# Side-chain changes in a minibinder against a plant F-box protein

The target is an F-box protein from Mesangiospermae, or possibly one domain of it.

Target sequence: MMKLKFNTVAYLQQIWWFEVDGEVGFPFPAGTYSLFFRLHLGQPSKRFGRRVCNTEHVHGWDVKPVRFQLCTSDGQFVTSQCFLREPGKWSFYHGGNFVVEDGNTSTKIKFSMTQIDCTHTKGGLCVDSVLVYPSELRRVKPFLSCS

Starting binder: RELSFFIRIRLDDEVYEAEGTVDIDDDGFAASSSDNLSVFIVIEEDDDDDDFFALTRFRASRPPRNEEERRERREDVEEVAEEVRENYREYRRR

Computed backbone of the complex, before any changes:
């Protein structure tokens, strides 16, 4: 069972095949960038003026990891896997890094986040956004989630 | 500056897609939508010296139908972007 209409995010109650794919073309300034997915395990909400979350349908994410993939039009490619483990808070999961050498032309990036084993159900995940940042960050609290 | 995007979310047999090309101005806000997926794009510029980043935020919902809904969604996106910007500043300082 899935419910997609929460305030600003997609909420997944129970699924077998989870897949997010994306593509962005933009003249990024020259530099190194990190791509993150912003995710929440459980349904975030407010009750009685305070922040609460419903983790009742959170399951399956500890069975097998989520796979991340990032590639660029000039042939850069990275893949990684990560277990989603922090119920009850918004977290950033690192989807890969890429380098832009010429900021005067458009760079196309392709990224994905998948759990498609279909050997188990998973659910209770909210997917909010994909973010791209300059990669000067070396200390990470909400940004480190992948192996 | 021109940004092109494509987003596809597949959950079992349900597919949500949106694609588009938008011109990004200095404050970098754009929106595009399909029947069941809205994509909001926020580009944050650091006025100090540097550097841009692209933020692609998406919301699995119907497109905004009026000014009030567009305002609400812009406010939601800006709230997340501000939280992310603050985290970036913190980690830049070590």
């Amino acid at each position: 069972m899935m419910k997609l209409k929460f305030n600003t995010v997609a909420y997944l109650q129970q699924i077998w095949w989870f897949e997010v794919d994306g593509e962005v073309g933009f003249p990024f300034p020259a530099g190194t960038y990190s791509l993150f997915f912003r995710l929440h395990l459980g349904q975030p909400s407010k009750r009685f003026g305070r922040r609460v979350c419903n983790t009742e349908h959170v399951h399956g994410w500890d069975v097998k990891p989520v796979r991340f993939q990032l590639c660029t039009s000039d042939g850069q490619f990275v893949t990684s896997q990560c277990f989603l483990r922090e119920p009850g808070k918004w977290s950033f999961y690192h989807g890969g890094n890429f380098v832009v050498e010429d900021g005067n032309t458009s760079t196309k990036i392709k990224f994905s986040m998948t759990q498609i084993d279909c050997t188990h159900t998973k659910g209770g995940l909210c997917v909010d956004s994909v973010l791209v940042y300059p990669s000067e960050l070396r200390r990470v609290k909400p940004f480190l989630s992948c192996s | 500056r021109e940004l092109s995007f494509f987003i596809r979310i597949r959950l079992d047999d349900e597919v949500y897609e949106a694609e588009g090309t938008v011109d990004i101005d200095d404050d970098g806000f754009a929106a595009s939508s399909s029947d069941n997926l809205s994509v909001f794009i926020v580009i944050e510029e650091d006025d100090d010296d540097d550097d841009f980043f692209a933020l692609t935020r998406f919301r699995a919902s119907r497109p905004p139908r009026n000014e009030e809904e567009r305002r609400e969604r812009r406010e939601d996106v800006e709230e997340v972007a501000e939280e992310v910007r603050e985290n970036y500043r913190e980690y830049r300082r070590r």

All structures and binding outcomes here are computed predictions, and none has been measured.

## Strand 5 and the helix

The first step is F58T, in the binder's strand 5. F58 lies against target V127, D128, S129 and V130 and makes a main-chain hydrogen bond with D128. The change has essentially no predicted effect on binding, so the starting design stays.

The binder shifts, T58 finds no lasting partner, and binder R59 stops resting on target T8. One would expect a cost for giving up so large a ring, and the contacts don't explain why none appears.

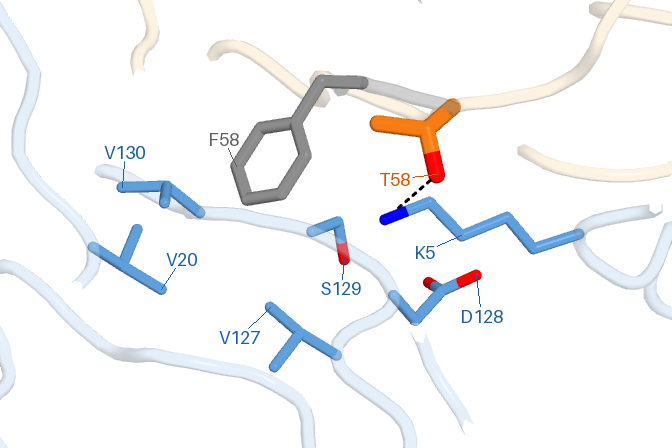
F58T, with the old side chain in gray, the new one in orange, and target K5, V20 and V127 to V130 in blue. Dashes in these pictures mark polar contacts in a single prediction; a bond that most other predictions lack is treated as absent in the text.

Y91F removes the hydroxyl from a tyrosine in the binder's helix that leans on target L137 and V140. This variant is predicted to bind about as well as the starting design and is not kept. F91 has no persistent contact with the target, which suggests that the tyrosine's contacts contribute little.

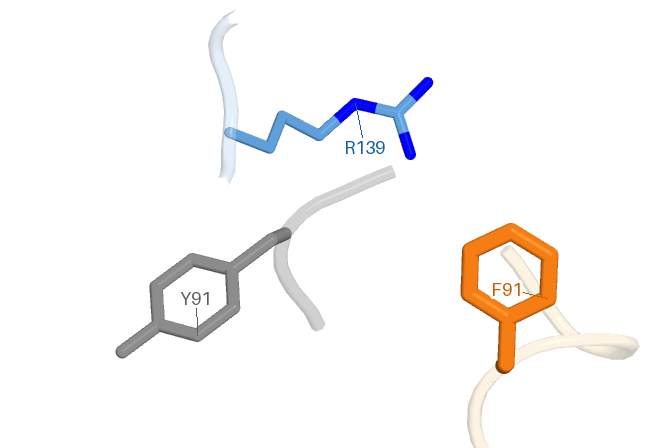
Y91F near target R139, with the old binder superimposed on the new pose.

Also in the helix, V84M puts a longer, flexible side chain in place of a valine that touches target F92, L131 and Y133. Predicted affinity is similar, and valine stays. The methionine settles against none of these residues, so this hydrophobic contact is probably not a major anchor.

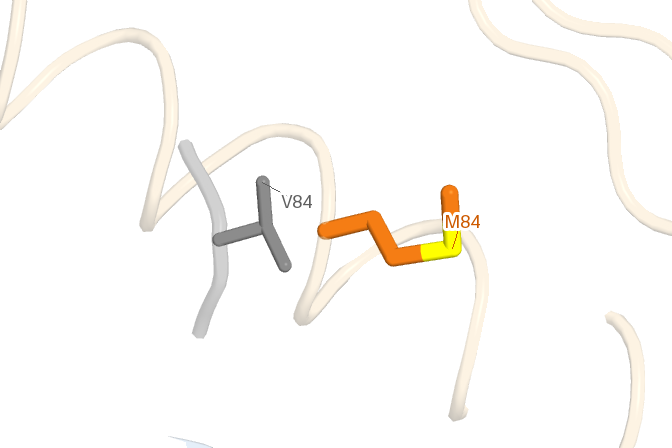
V84M, with the old binder overlaid on the new pose and no target residue near enough to draw.

## Along strand 5

R59K exchanges one positive side chain for another. Binder R59 hydrogen-bonds to the backbone of target N7 and rests against N7 and T8. Modelled binding resembles that of the starting design, which is retained. K59 keeps only the packing against N7, so the arginine's hydrogen bond looks dispensable.

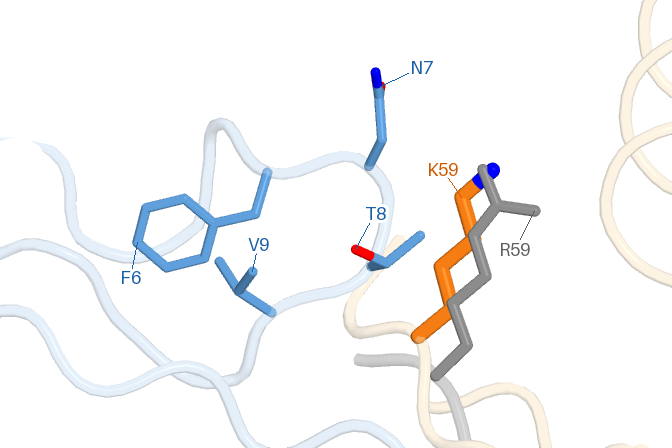
R59K beside target F6, N7, T8 and V9.

R59P replaces that same arginine, with its contacts to target N7 and T8, by proline. The binder's predicted grip loosens, and the change is dropped.

P59 makes no stable contact, and over in strand 1, binder L11 loses target F18. Since lysine gives up some of the arginine's contacts at no cost, the backbone is the likelier problem. Proline has no amide hydrogen, and its ring fits poorly into a strand. Losing the positive charge may also matter.

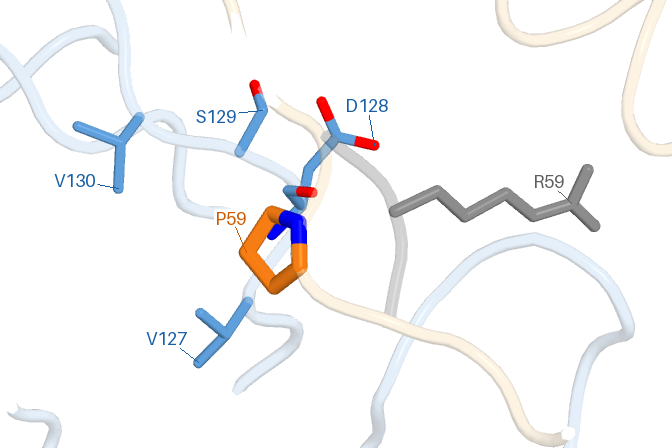
R59P with target V127 to V130, the old binder superimposed on the new pose.

T56V swaps a hydroxyl for a methyl on a binder residue whose main chain hydrogen-bonds with target V130. The predicted effect is favorable, and the T56V variant becomes the best design so far.

V56 keeps that bond. Elsewhere, binder F6 gains packing against target E23 and binder F53 against target L131, while binder R59 no longer rests on target T8. Valine has nearly the shape of threonine and also favors strands, so it plausibly preserves the pairing while better suiting the nonpolar neighborhood of target V24 and V130. That is an inference, since V56 itself adds no contact.

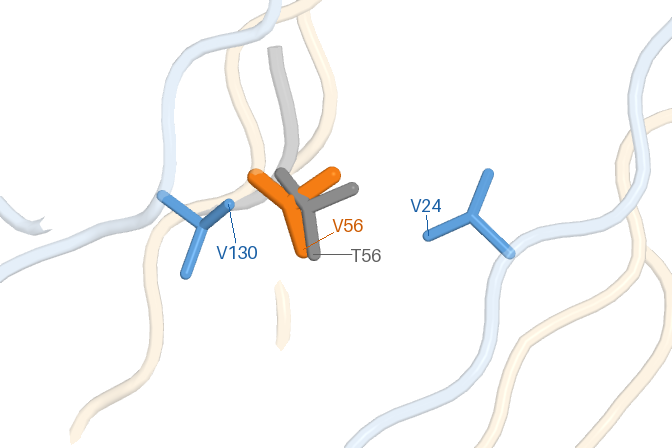
T56V with target V24 and V130.

With T56V carried forward, A54F puts a ring on a binder residue whose only contact is a main-chain hydrogen bond with target V132. The variant is expected to bind about the same as the best design so far, and alanine stays.

F54 keeps the bond and nestles among target V24, F26, F28 and V132, while binder F53 picks up target Y133. There is evidently room for a large hydrophobic group here, but the added contacts bring no predicted gain.

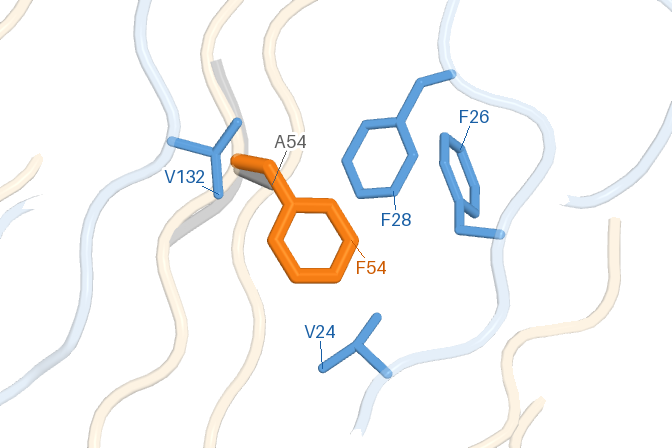
A54F among target V24, F26, F28 and V132.

## Strand 2, strand 5 and the binder's N-terminus

Y16N, in binder strand 2, replaces a ring that touches target L4 with a short polar amide. Computed affinity is similar to that of the best design so far, and the change is set aside. N16 no longer holds on to the target, so the contact with L4 appears peripheral.

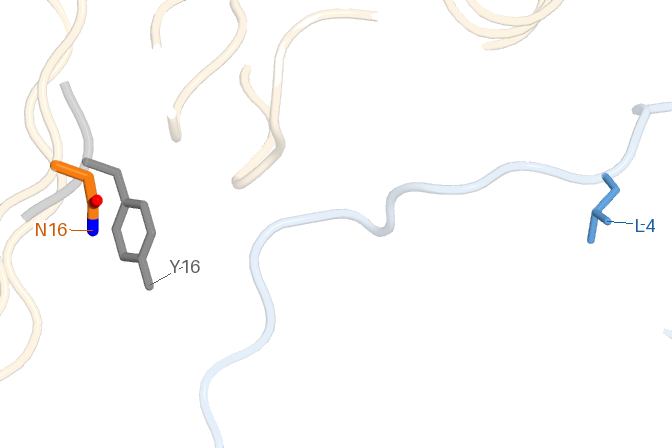
Y16N near target L4.

Y16L gives the same position, where tyrosine meets target L4, an aliphatic side chain. Predicted binding resembles that of the best design so far, so tyrosine remains. Leucine preserves the L4 contact. With asparagine losing it and leucine keeping it to the same effect, this position probably has little influence.

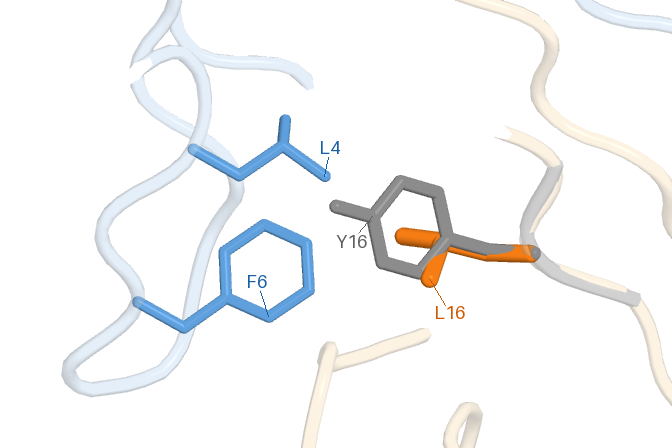
Y16L with target L4 and F6.

Back in strand 5, F58V shrinks the phenylalanine that covers target V127 to V130 and pairs with the backbone of D128. The modelled grip on the target weakens, and F58 stays.

V58 loses the ring's packing and makes its main-chain bond with target V130 instead. Binder R59 gains a hydrogen bond to the backbone of target T8, and binder L11 loses target F18. The new bonding partner suggests that the strand has slipped out of register. Loss of the ring cannot be the whole explanation, because F58T also loses it without penalty. That step lacks T56V, though, so the difference could lie in either the side chain or the background.

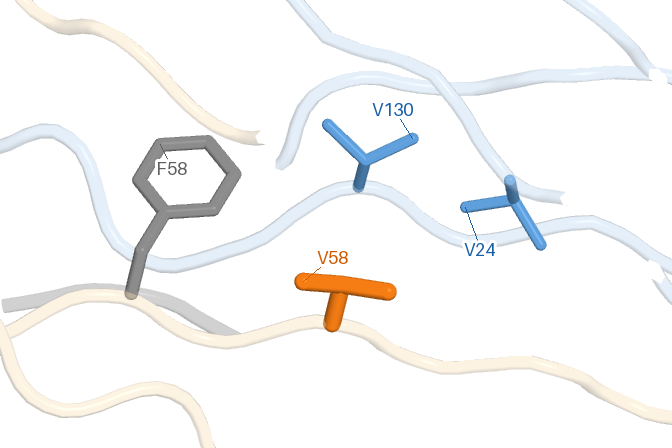
F58V with target V24 and V130, the old binder overlaid on the new pose.

R1L changes the binder's first residue, a loop arginine that lies against target F26 and hydrogen-bonds to the backbone of P27. The change is predicted to be neutral and is not adopted. L1 still touches F26 but lacks the hydrogen bond, so neither that bond nor the charge seems important.

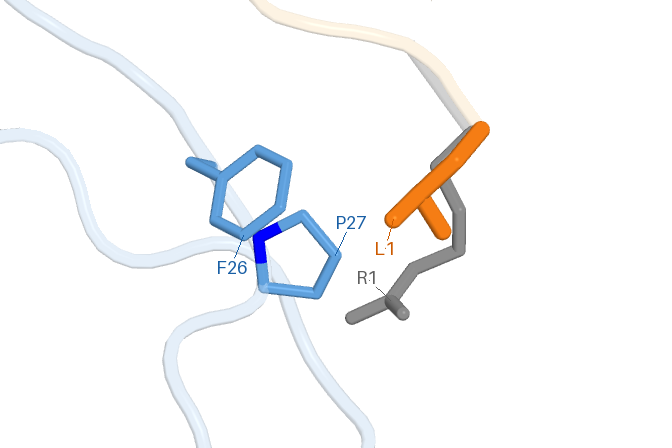
R1L beside target F26 and P27.

S4A removes a hydroxyl in binder strand 1, where S4 bonds to the backbone of target G25 through both its main chain and its side chain. In the prediction, this variant binds about as well as the best design so far, and serine stays.

A4 keeps the main-chain bond, and far away binder Y91 gains a contact with target R139. The strand pairing apparently needs no help from the hydroxyl.

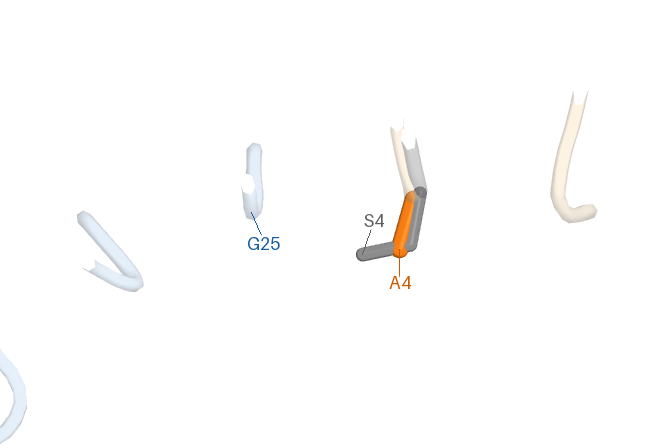
S4A next to target G25.

## Strand 4, strand 5 and the helix

L37G removes the side chain of a leucine in binder strand 4 that has no regular contact with the target. Predicted affinity is far lower than that of the best design so far, and the change is rejected.

G37 does not engage the target either, yet contacts change across the interface. Binder F6, I7 and F58 lose their packing against target E23, F111 and V127, respectively. Binder F58 now meets target F111, and binder I24 meets target F26. The leucine probably supports the binder's own fold, and a flexible glycine may leave the binding strands poorly positioned.

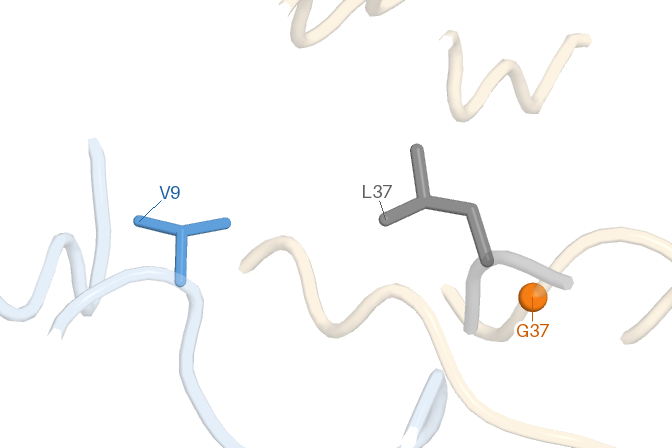
L37G with target V9.

L37P puts proline in place of the same leucine, which itself has no steady hold on the target. Computed binding trails far behind that of the best design so far, and leucine stays.

P37 also lacks a target partner, and the binder shifts. Binder F6 and F53 lose their packing against target E23 and L131, while binder I24 gains target F26. Glycine and proline are both poor strand formers, so the two results point to a structural role for L37, without separating its bulk from its backbone preference.

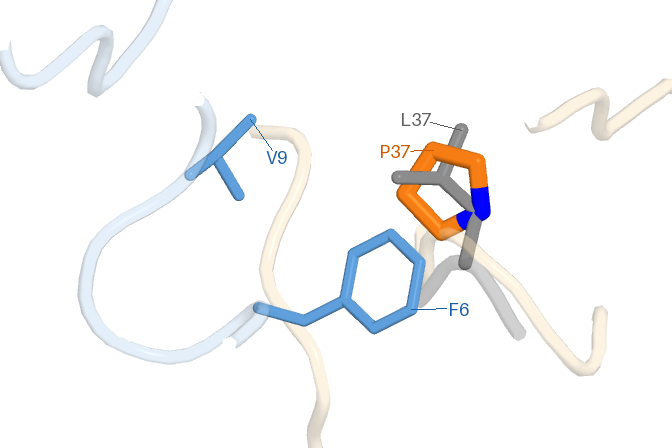
L37P with target F6 and V9.

A54K brings a long, charged side chain to the strand 5 alanine that pairs with the backbone of target V132. The binder's predicted grip loosens greatly, and the change is discarded.

The binder moves, the main-chain bond disappears, and K54 only grazes target V132, Y133 and P134. Binder S4 loses its side-chain bond to target G25, and binder L11 and F52 come away from target F18 and F26. Phenylalanine fits here, so size alone is an unlikely cause. More probably, the hydrophobic patch that accepts the ring cannot accommodate a buried charge.

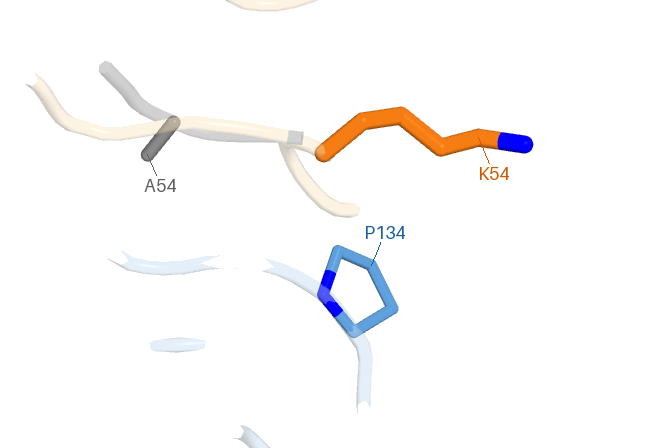
A54K near target P134, with the old binder superimposed on the new pose.

Y88R, in the binder's helix, replaces a tyrosine that lies against target Y133 and L137. The change is predicted to favor binding, and it joins T56V in the best design so far.

R88 keeps the contact with L137 and gives up Y133, which binder F53 now touches. Arginine suits a helix and can lay its aliphatic stem against a leucine while leaving its charge in water, which may help here. The contacts alone don't explain the gain, since A54F also brings F53 against Y133 without benefit.

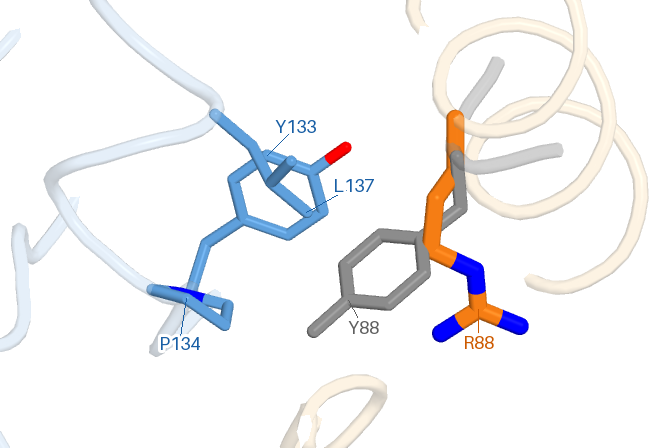
Y88R with target Y133, P134 and L137.

## The whole interface

The best design overall carries T56V and Y88R. It is predicted to bind far better than the starting design, and its interface is modelled with confidence.

Final binder: RELSFFIRIRLDDEVYEAEGTVDIDDDGFAASSSDNLSVFIVIEEDDDDDDFFALVRFRASRPPRNEEERRERREDVEEVAEEVRENRREYRRR

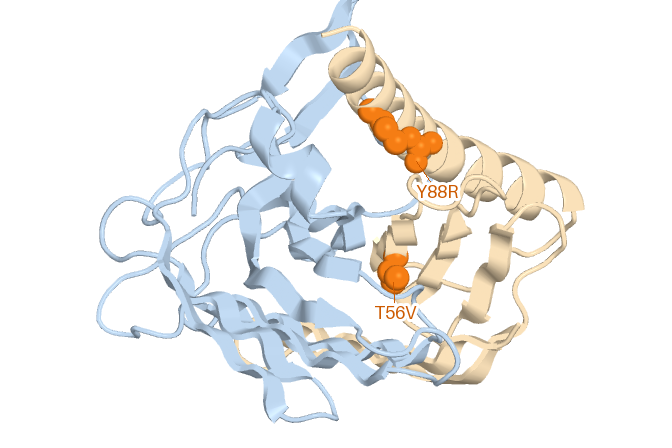
The final complex, with the target in pale blue, the binder in pale orange, and the changed side chains V56 and R88 as orange spheres.

The predictions favor a binder that pairs its backbone with two target strands. In binder strand 1, S4, F6, R8 and R10 bond to target G25, E23, D21 and E19, and binder D12 continues the pairing to target W17. In strand 5, binder A54, V56 and F58 bond to target V132, V130 and D128. Hydrophobic side chains flank these pairings, including binder L11, whose contact with target F18 disappears in several variants predicted to bind less well. Binder R57 and R59 form salt bridges with target D128, as does binder E83 with target R38, though no step isolates their value.

In strand 5, the predictions favor a nonpolar residue at 54, whether small or aromatic, and valine over threonine at 56. With V56 present, phenylalanine is preferred to valine at 58, and in the starting design either arginine or lysine serves at 59. In the helix, arginine is preferred to tyrosine at 88. Binder positions 1, 4, 16, 84 and 91 tolerate the changes tried but gain nothing from them.

The predictions disfavor lysine facing the hydrophobic patch at binder position 54, proline at 59, and glycine or proline in place of L37, which seems to support the interface from within the binder.